Side-chain requirements of an antibody against the B5 domain of phenylalanine–tRNA ligase

A surface that mixes charged, polar and hydrophobic groups across helices, strand and loops poses a problem of balance: a binder must bury nonpolar area while compensating the polar groups it removes from water. The site considered here lies on the B5 domain of the phenylalanine–tRNA ligase beta subunit from Methanocaldococcus jannaschii, and the binder is an antibody Fv. All structures are models, and each statement about binding is a prediction computed from a modelled interface, with nothing measured.

Target sequence: LKEDVLETTSEYINKVLGANLTPGTIINYLRRCRLDAQFVDNKIKVFIPAYRVDIFGEIDIAEEVAIAYGYNKFSG

Starting design: VH: QVQLVQSGAEVKKPGASVKVSCKAFGYTFTLYYIHWVRQAPGQGLEWVGWILPYNGGTNYAQKFQGRVTMTRDTSISTAYMELSRLRSDDTAVYYCARYDLMRGALDIWGQGTMVTVSS VL: DIQMTQSPSSVSASVGDRVTIACRASESIDDYLNWYQQRPGKAPQLLIYAADILESGVPSRFSGSGSGTDFTLTINSLQPEDFATYYCQQNSIYPLTFGGGTKLEIK

Numbering is sequential along each chain and follows no antibody scheme. Each mutant is made from and compared with the running best, initially the starting design.

Heavy-chain W50R replaces a CDR-H2 tryptophan that only grazes target E11. The mutant ranks far worse, and no reliable bound arrangement emerges. So slight a contact does not explain the loss, although the indole may support neighbouring binder loops.

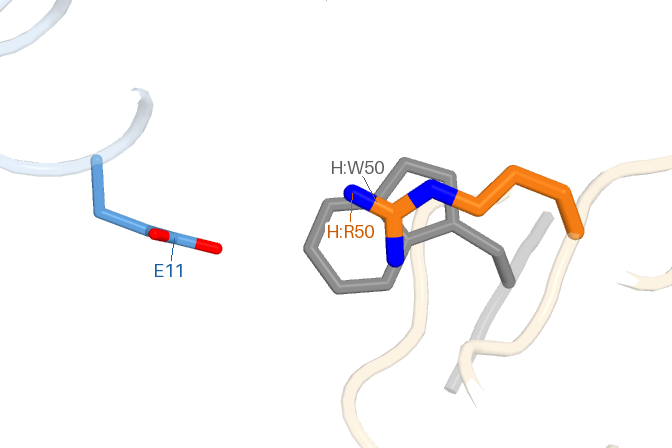
Heavy-chain W50R beside target E11, with the old side chain gray, the new one orange and the target blue. These views use one predicted model apiece and draw its polar contacts as dashes; the discussion ignores those that don't recur across predictions.

Light-chain N91F alters a CDR-L3 asparagine that rests against target T22 and hydrogen-bonds to it through the backbone. Predicted affinity falls sharply. The complex cannot be modelled with confidence, perhaps because a phenyl ring is too bulky here.

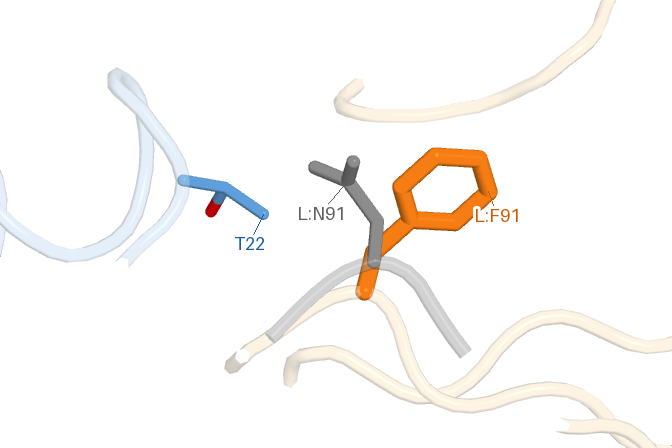
Light-chain N91F beside target T22.

Heavy-chain Y33N exchanges a CDR-H1 tyrosine that hydrogen-bonds to target E11. This mutant ranks far worse, and its placement on the target is uncertain. Asparagine probably lacks both the reach and the broad surface of tyrosine.

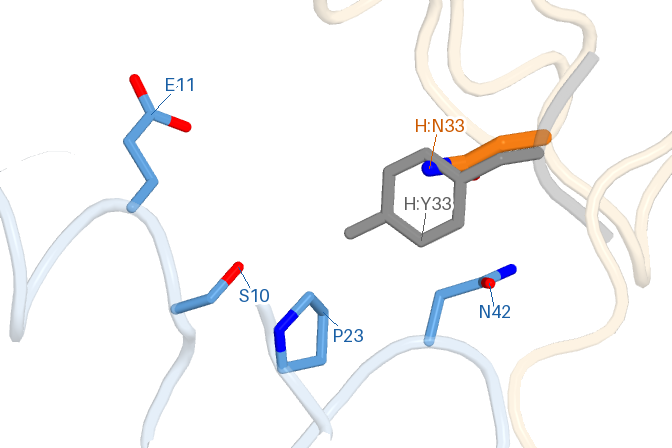
Heavy-chain Y33N with target S10, E11, P23 and N42.

Light-chain S92R changes a CDR-L3 serine whose backbone hydrogen-bonds to target T22 and T25. Predicted affinity falls. Arginine keeps the bond to the T22 main chain and reaches target Y29, but loses the other threonine bonds. Its new hydrogen bond may not repay the cost of confining a long, charged side chain.

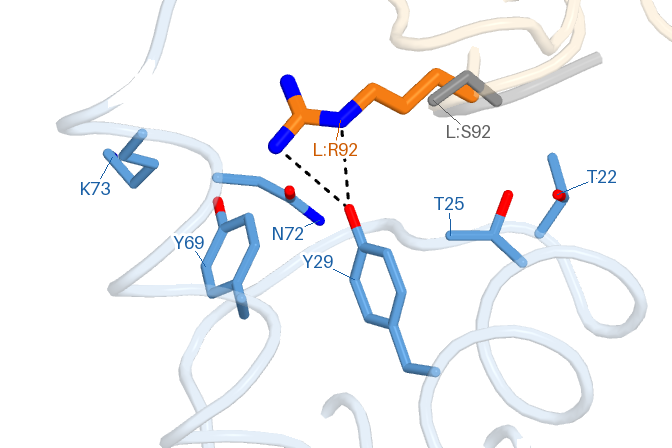
Light-chain S92R with target T22, T25, Y29 and Y69.

Light-chain D30E lengthens a CDR-L1 aspartate that forms a salt bridge with target R32. The ranking is essentially unchanged, and aspartate stays. Glutamate preserves the bridge and touches target N72, suggesting that the charge pair tolerates either length.

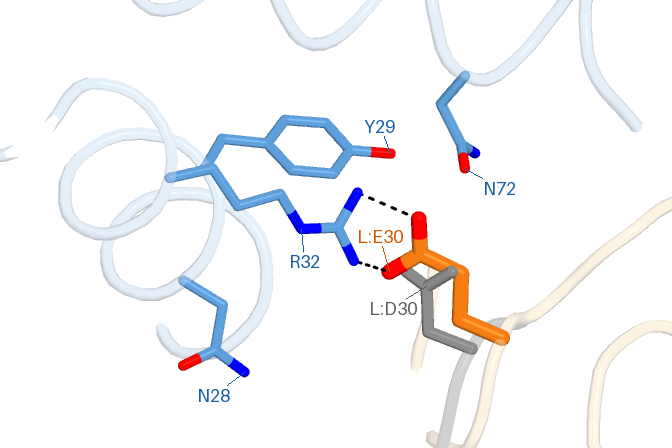
Light-chain D30E with target N28, Y29, R32 and N72.

Light-chain N91S shortens the asparagine that lies against target T22. The mutant ranks worse and yields no dependable model of the complex. Since both a larger and a smaller residue do worse, asparagine seems to offer a suitable combination of size and polarity.

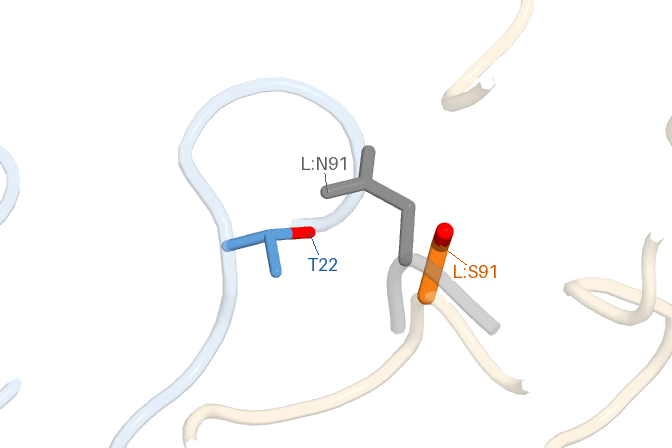
Light-chain N91S beside target T22.

Light-chain S92L returns to the serine whose backbone engages target T22 and T25. Predicted affinity rises, and this mutant becomes the running best. Leucine retains the main-chain bond with T22 and settles against target L21. Nonpolar burial is the likely gain, which would explain why arginine does not serve. Contacts also shift elsewhere: heavy-chain Y33 meets target P23 and F39, while light-chain Y32 loses its bond to the backbone of target G24.

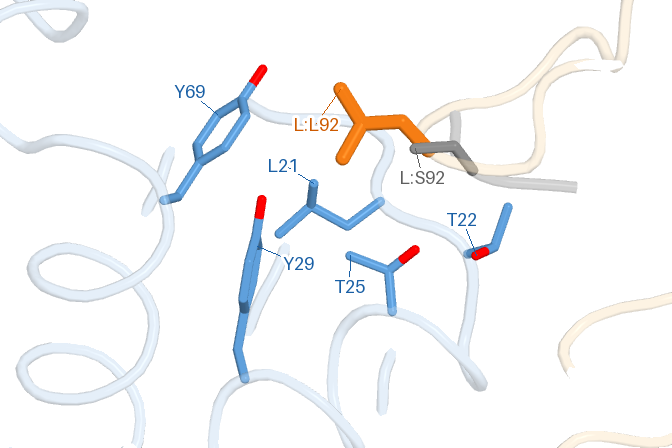
Light-chain S92L with target L21, T22, T25, Y29 and Y69.

Light-chain Y32F removes the hydroxyl from a CDR-L1 tyrosine that now lies against target T25, N28 and Y29 and hydrogen-bonds to N28. The mutant ranks far better and is carried forward. Phenylalanine covers the same helical residues without the hydrogen bond, so the contacts alone do not explain the gain. Possibly the hydroxyl costs more to desolvate than its bond returns.

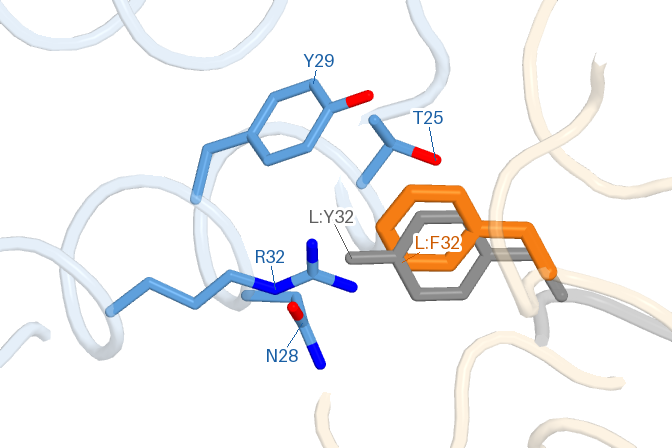
Light-chain Y32F with target T25, N28, Y29 and R32.

Light-chain D30W replaces the aspartate that pairs with target R32 and, in the running best, also touches target N72 and bonds to it through the backbone. A large fall in predicted affinity follows. Tryptophan lies against target Y29, R32 and N72 but makes neither polar interaction, and CDR-H3 loses contacts with target P23 and I27. Added bulk appears to be a poor exchange for the charge pair.

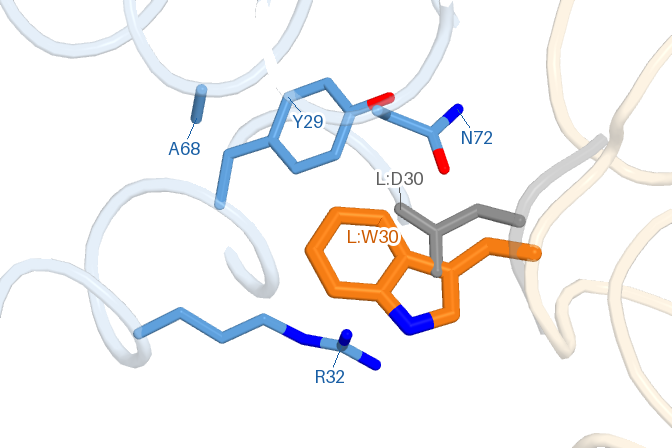
Light-chain D30W with target Y29, R32, A68 and N72.

Light-chain I93L swaps a CDR-L3 isoleucine, in contact with target N20 and L21, for its isomer. Predicted affinity holds steady, and the substitution is not kept. Leucine touches the same residues, so the branching pattern seems to matter little.

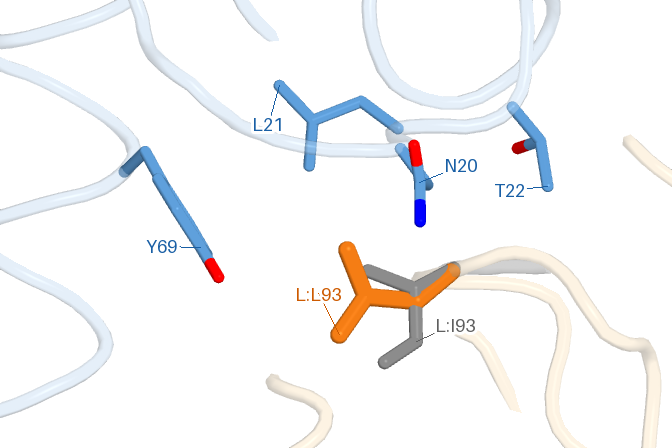
Light-chain I93L with target N20, L21, T22 and Y69.

Heavy-chain Y54F + light-chain D30N alters both a CDR-H2 tyrosine resting on target D41 and N42 and the aspartate paired with target R32. Together they rank worse. Phenylalanine keeps the tyrosine's contacts, whereas asparagine hydrogen-bonds to target N72 and forfeits the salt bridge. Light-chain S28 also loses its bonds to N72. The missing charge would fit the other results at light-chain position 30, but neither substitution is tested alone.

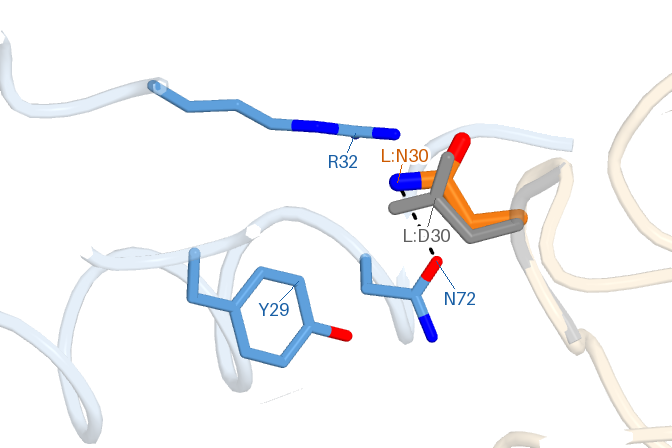
Light-chain D30N with target Y29, R32 and N72.

Light-chain S28L replaces a CDR-L1 serine that touches target G76 and hydrogen-bonds to target N72 through both side chain and backbone. The mutant ranks level with the running best, which stands. Leucine keeps the backbone bond and contacts target N72, K73 and G76, so added packing may offset the lost hydroxyl bond.

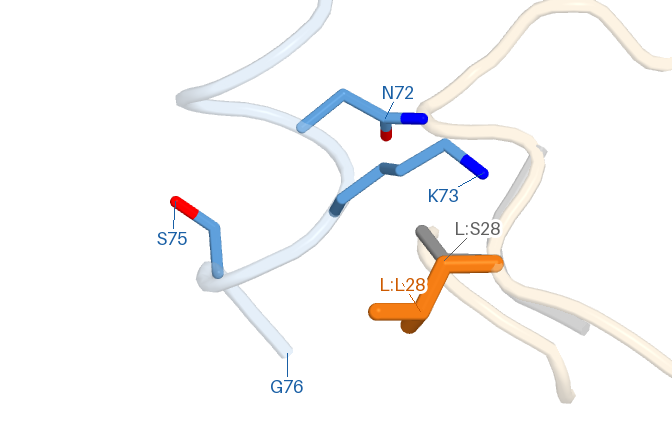
Light-chain S28L with target N72, K73, S75 and G76.

Heavy-chain L31S+L101V changes a CDR-H1 leucine that only brushes target F39 and D41, and a CDR-H3 leucine seated on target P23 and F39. Predicted affinity rises, and both substitutions join the running best. Each new residue keeps its predecessor's partners, while light-chain D30 gains a hydrogen bond to target Y29 and the backbone of light-chain L92 gains one to target T25. Smaller side chains may let the interface settle more favourably, but the credit cannot be assigned to either alone.

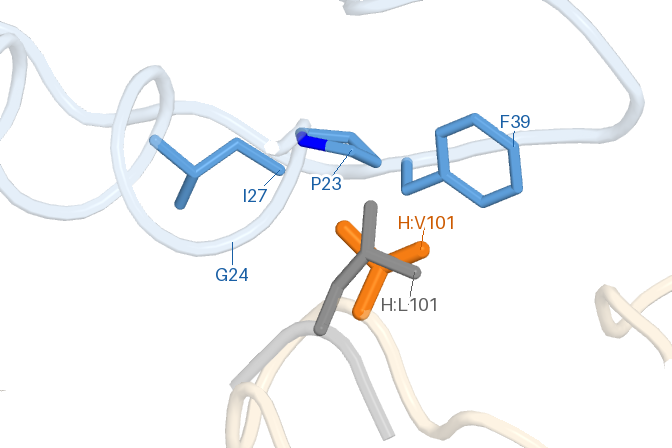
Heavy-chain L101V with target P23, G24, I27 and F39.

Light-chain D31N neutralises another CDR-L1 aspartate that forms a salt bridge with target R32. The ranking scarcely moves, and aspartate is retained. Asparagine hydrogen-bonds to the same arginine, which may suffice while light-chain D30 supplies the charge.

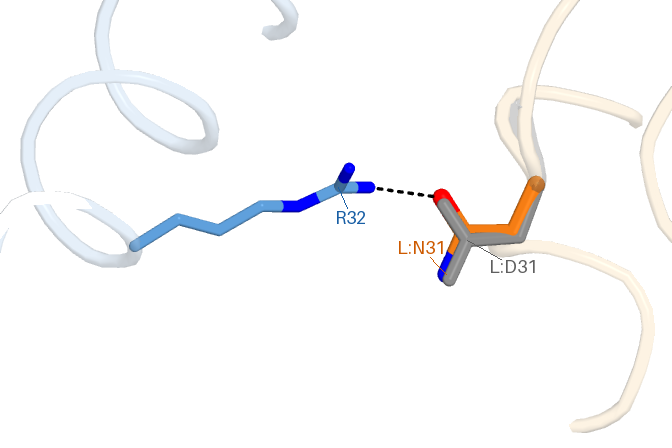
Light-chain D31N beside target R32.

Heavy-chain M102D replaces a CDR-H3 methionine lying against target I27 and Q38. Predicted affinity is about the same, and methionine stays. Aspartate gives up that packing for a salt bridge with target R31, apparently an even trade.

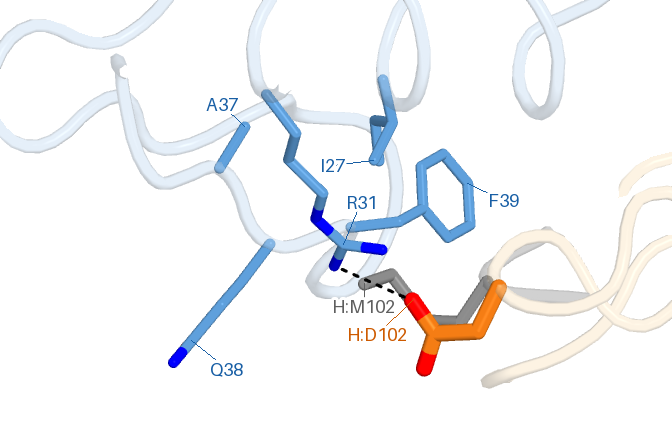
Heavy-chain M102D with target I27, R31, Q38 and F39.

The best design overall carries heavy-chain L31S+L101V and light-chain Y32F+S92L. It ranks far better than the start, and its interface is predicted with confidence.

Final design: VH: QVQLVQSGAEVKKPGASVKVSCKAFGYTFTSYYIHWVRQAPGQGLEWVGWILPYNGGTNYAQKFQGRVTMTRDTSISTAYMELSRLRSDDTAVYYCARYDVMRGALDIWGQGTMVTVSS VL: DIQMTQSPSSVSASVGDRVTIACRASESIDDFLNWYQQRPGKAPQLLIYAADILESGVPSRFSGSGSGTDFTLTINSLQPEDFATYYCQQNLIYPLTFGGGTKLEIK

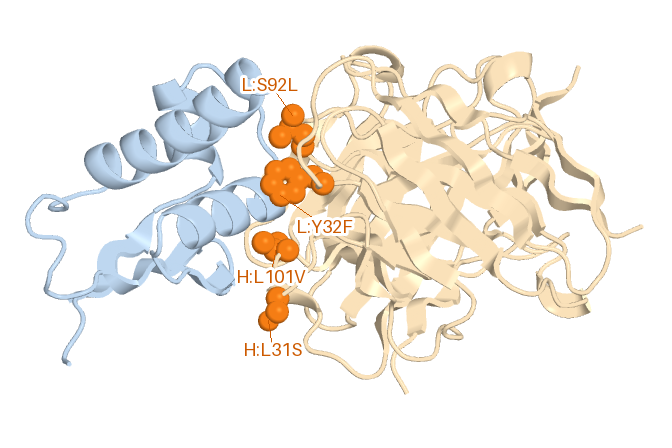
The final complex, with the target pale blue, the binder pale orange and the side chains that differ from the start as orange spheres.

Against this target, the predictions favour a light chain that combines backbone hydrogen bonds with nonpolar packing. CDR-L3 follows target N20 to T22, preferring asparagine at position 91 and leucine at 92 and accepting isoleucine or leucine at 93, while light-chain Y94 pairs its backbone with that of target N20. In CDR-L1, they favour phenylalanine at 32 against target T25, N28 and Y29, and an acidic residue at 30 facing target R32. Light-chain positions 28 and 31 appear more tolerant.

On the heavy chain, the favoured design keeps W50 and covers the patch formed by target P23 and F39 with Y33, L52, Y99 and V101, the valine tested only alongside S31. Either methionine or aspartate serves at heavy-chain 102. The predictions argue against arginine at heavy-chain 50 or light-chain 92, asparagine at heavy-chain 33, phenylalanine or serine at light-chain 91, and tryptophan or, less certainly, any loss of charge at light-chain 30.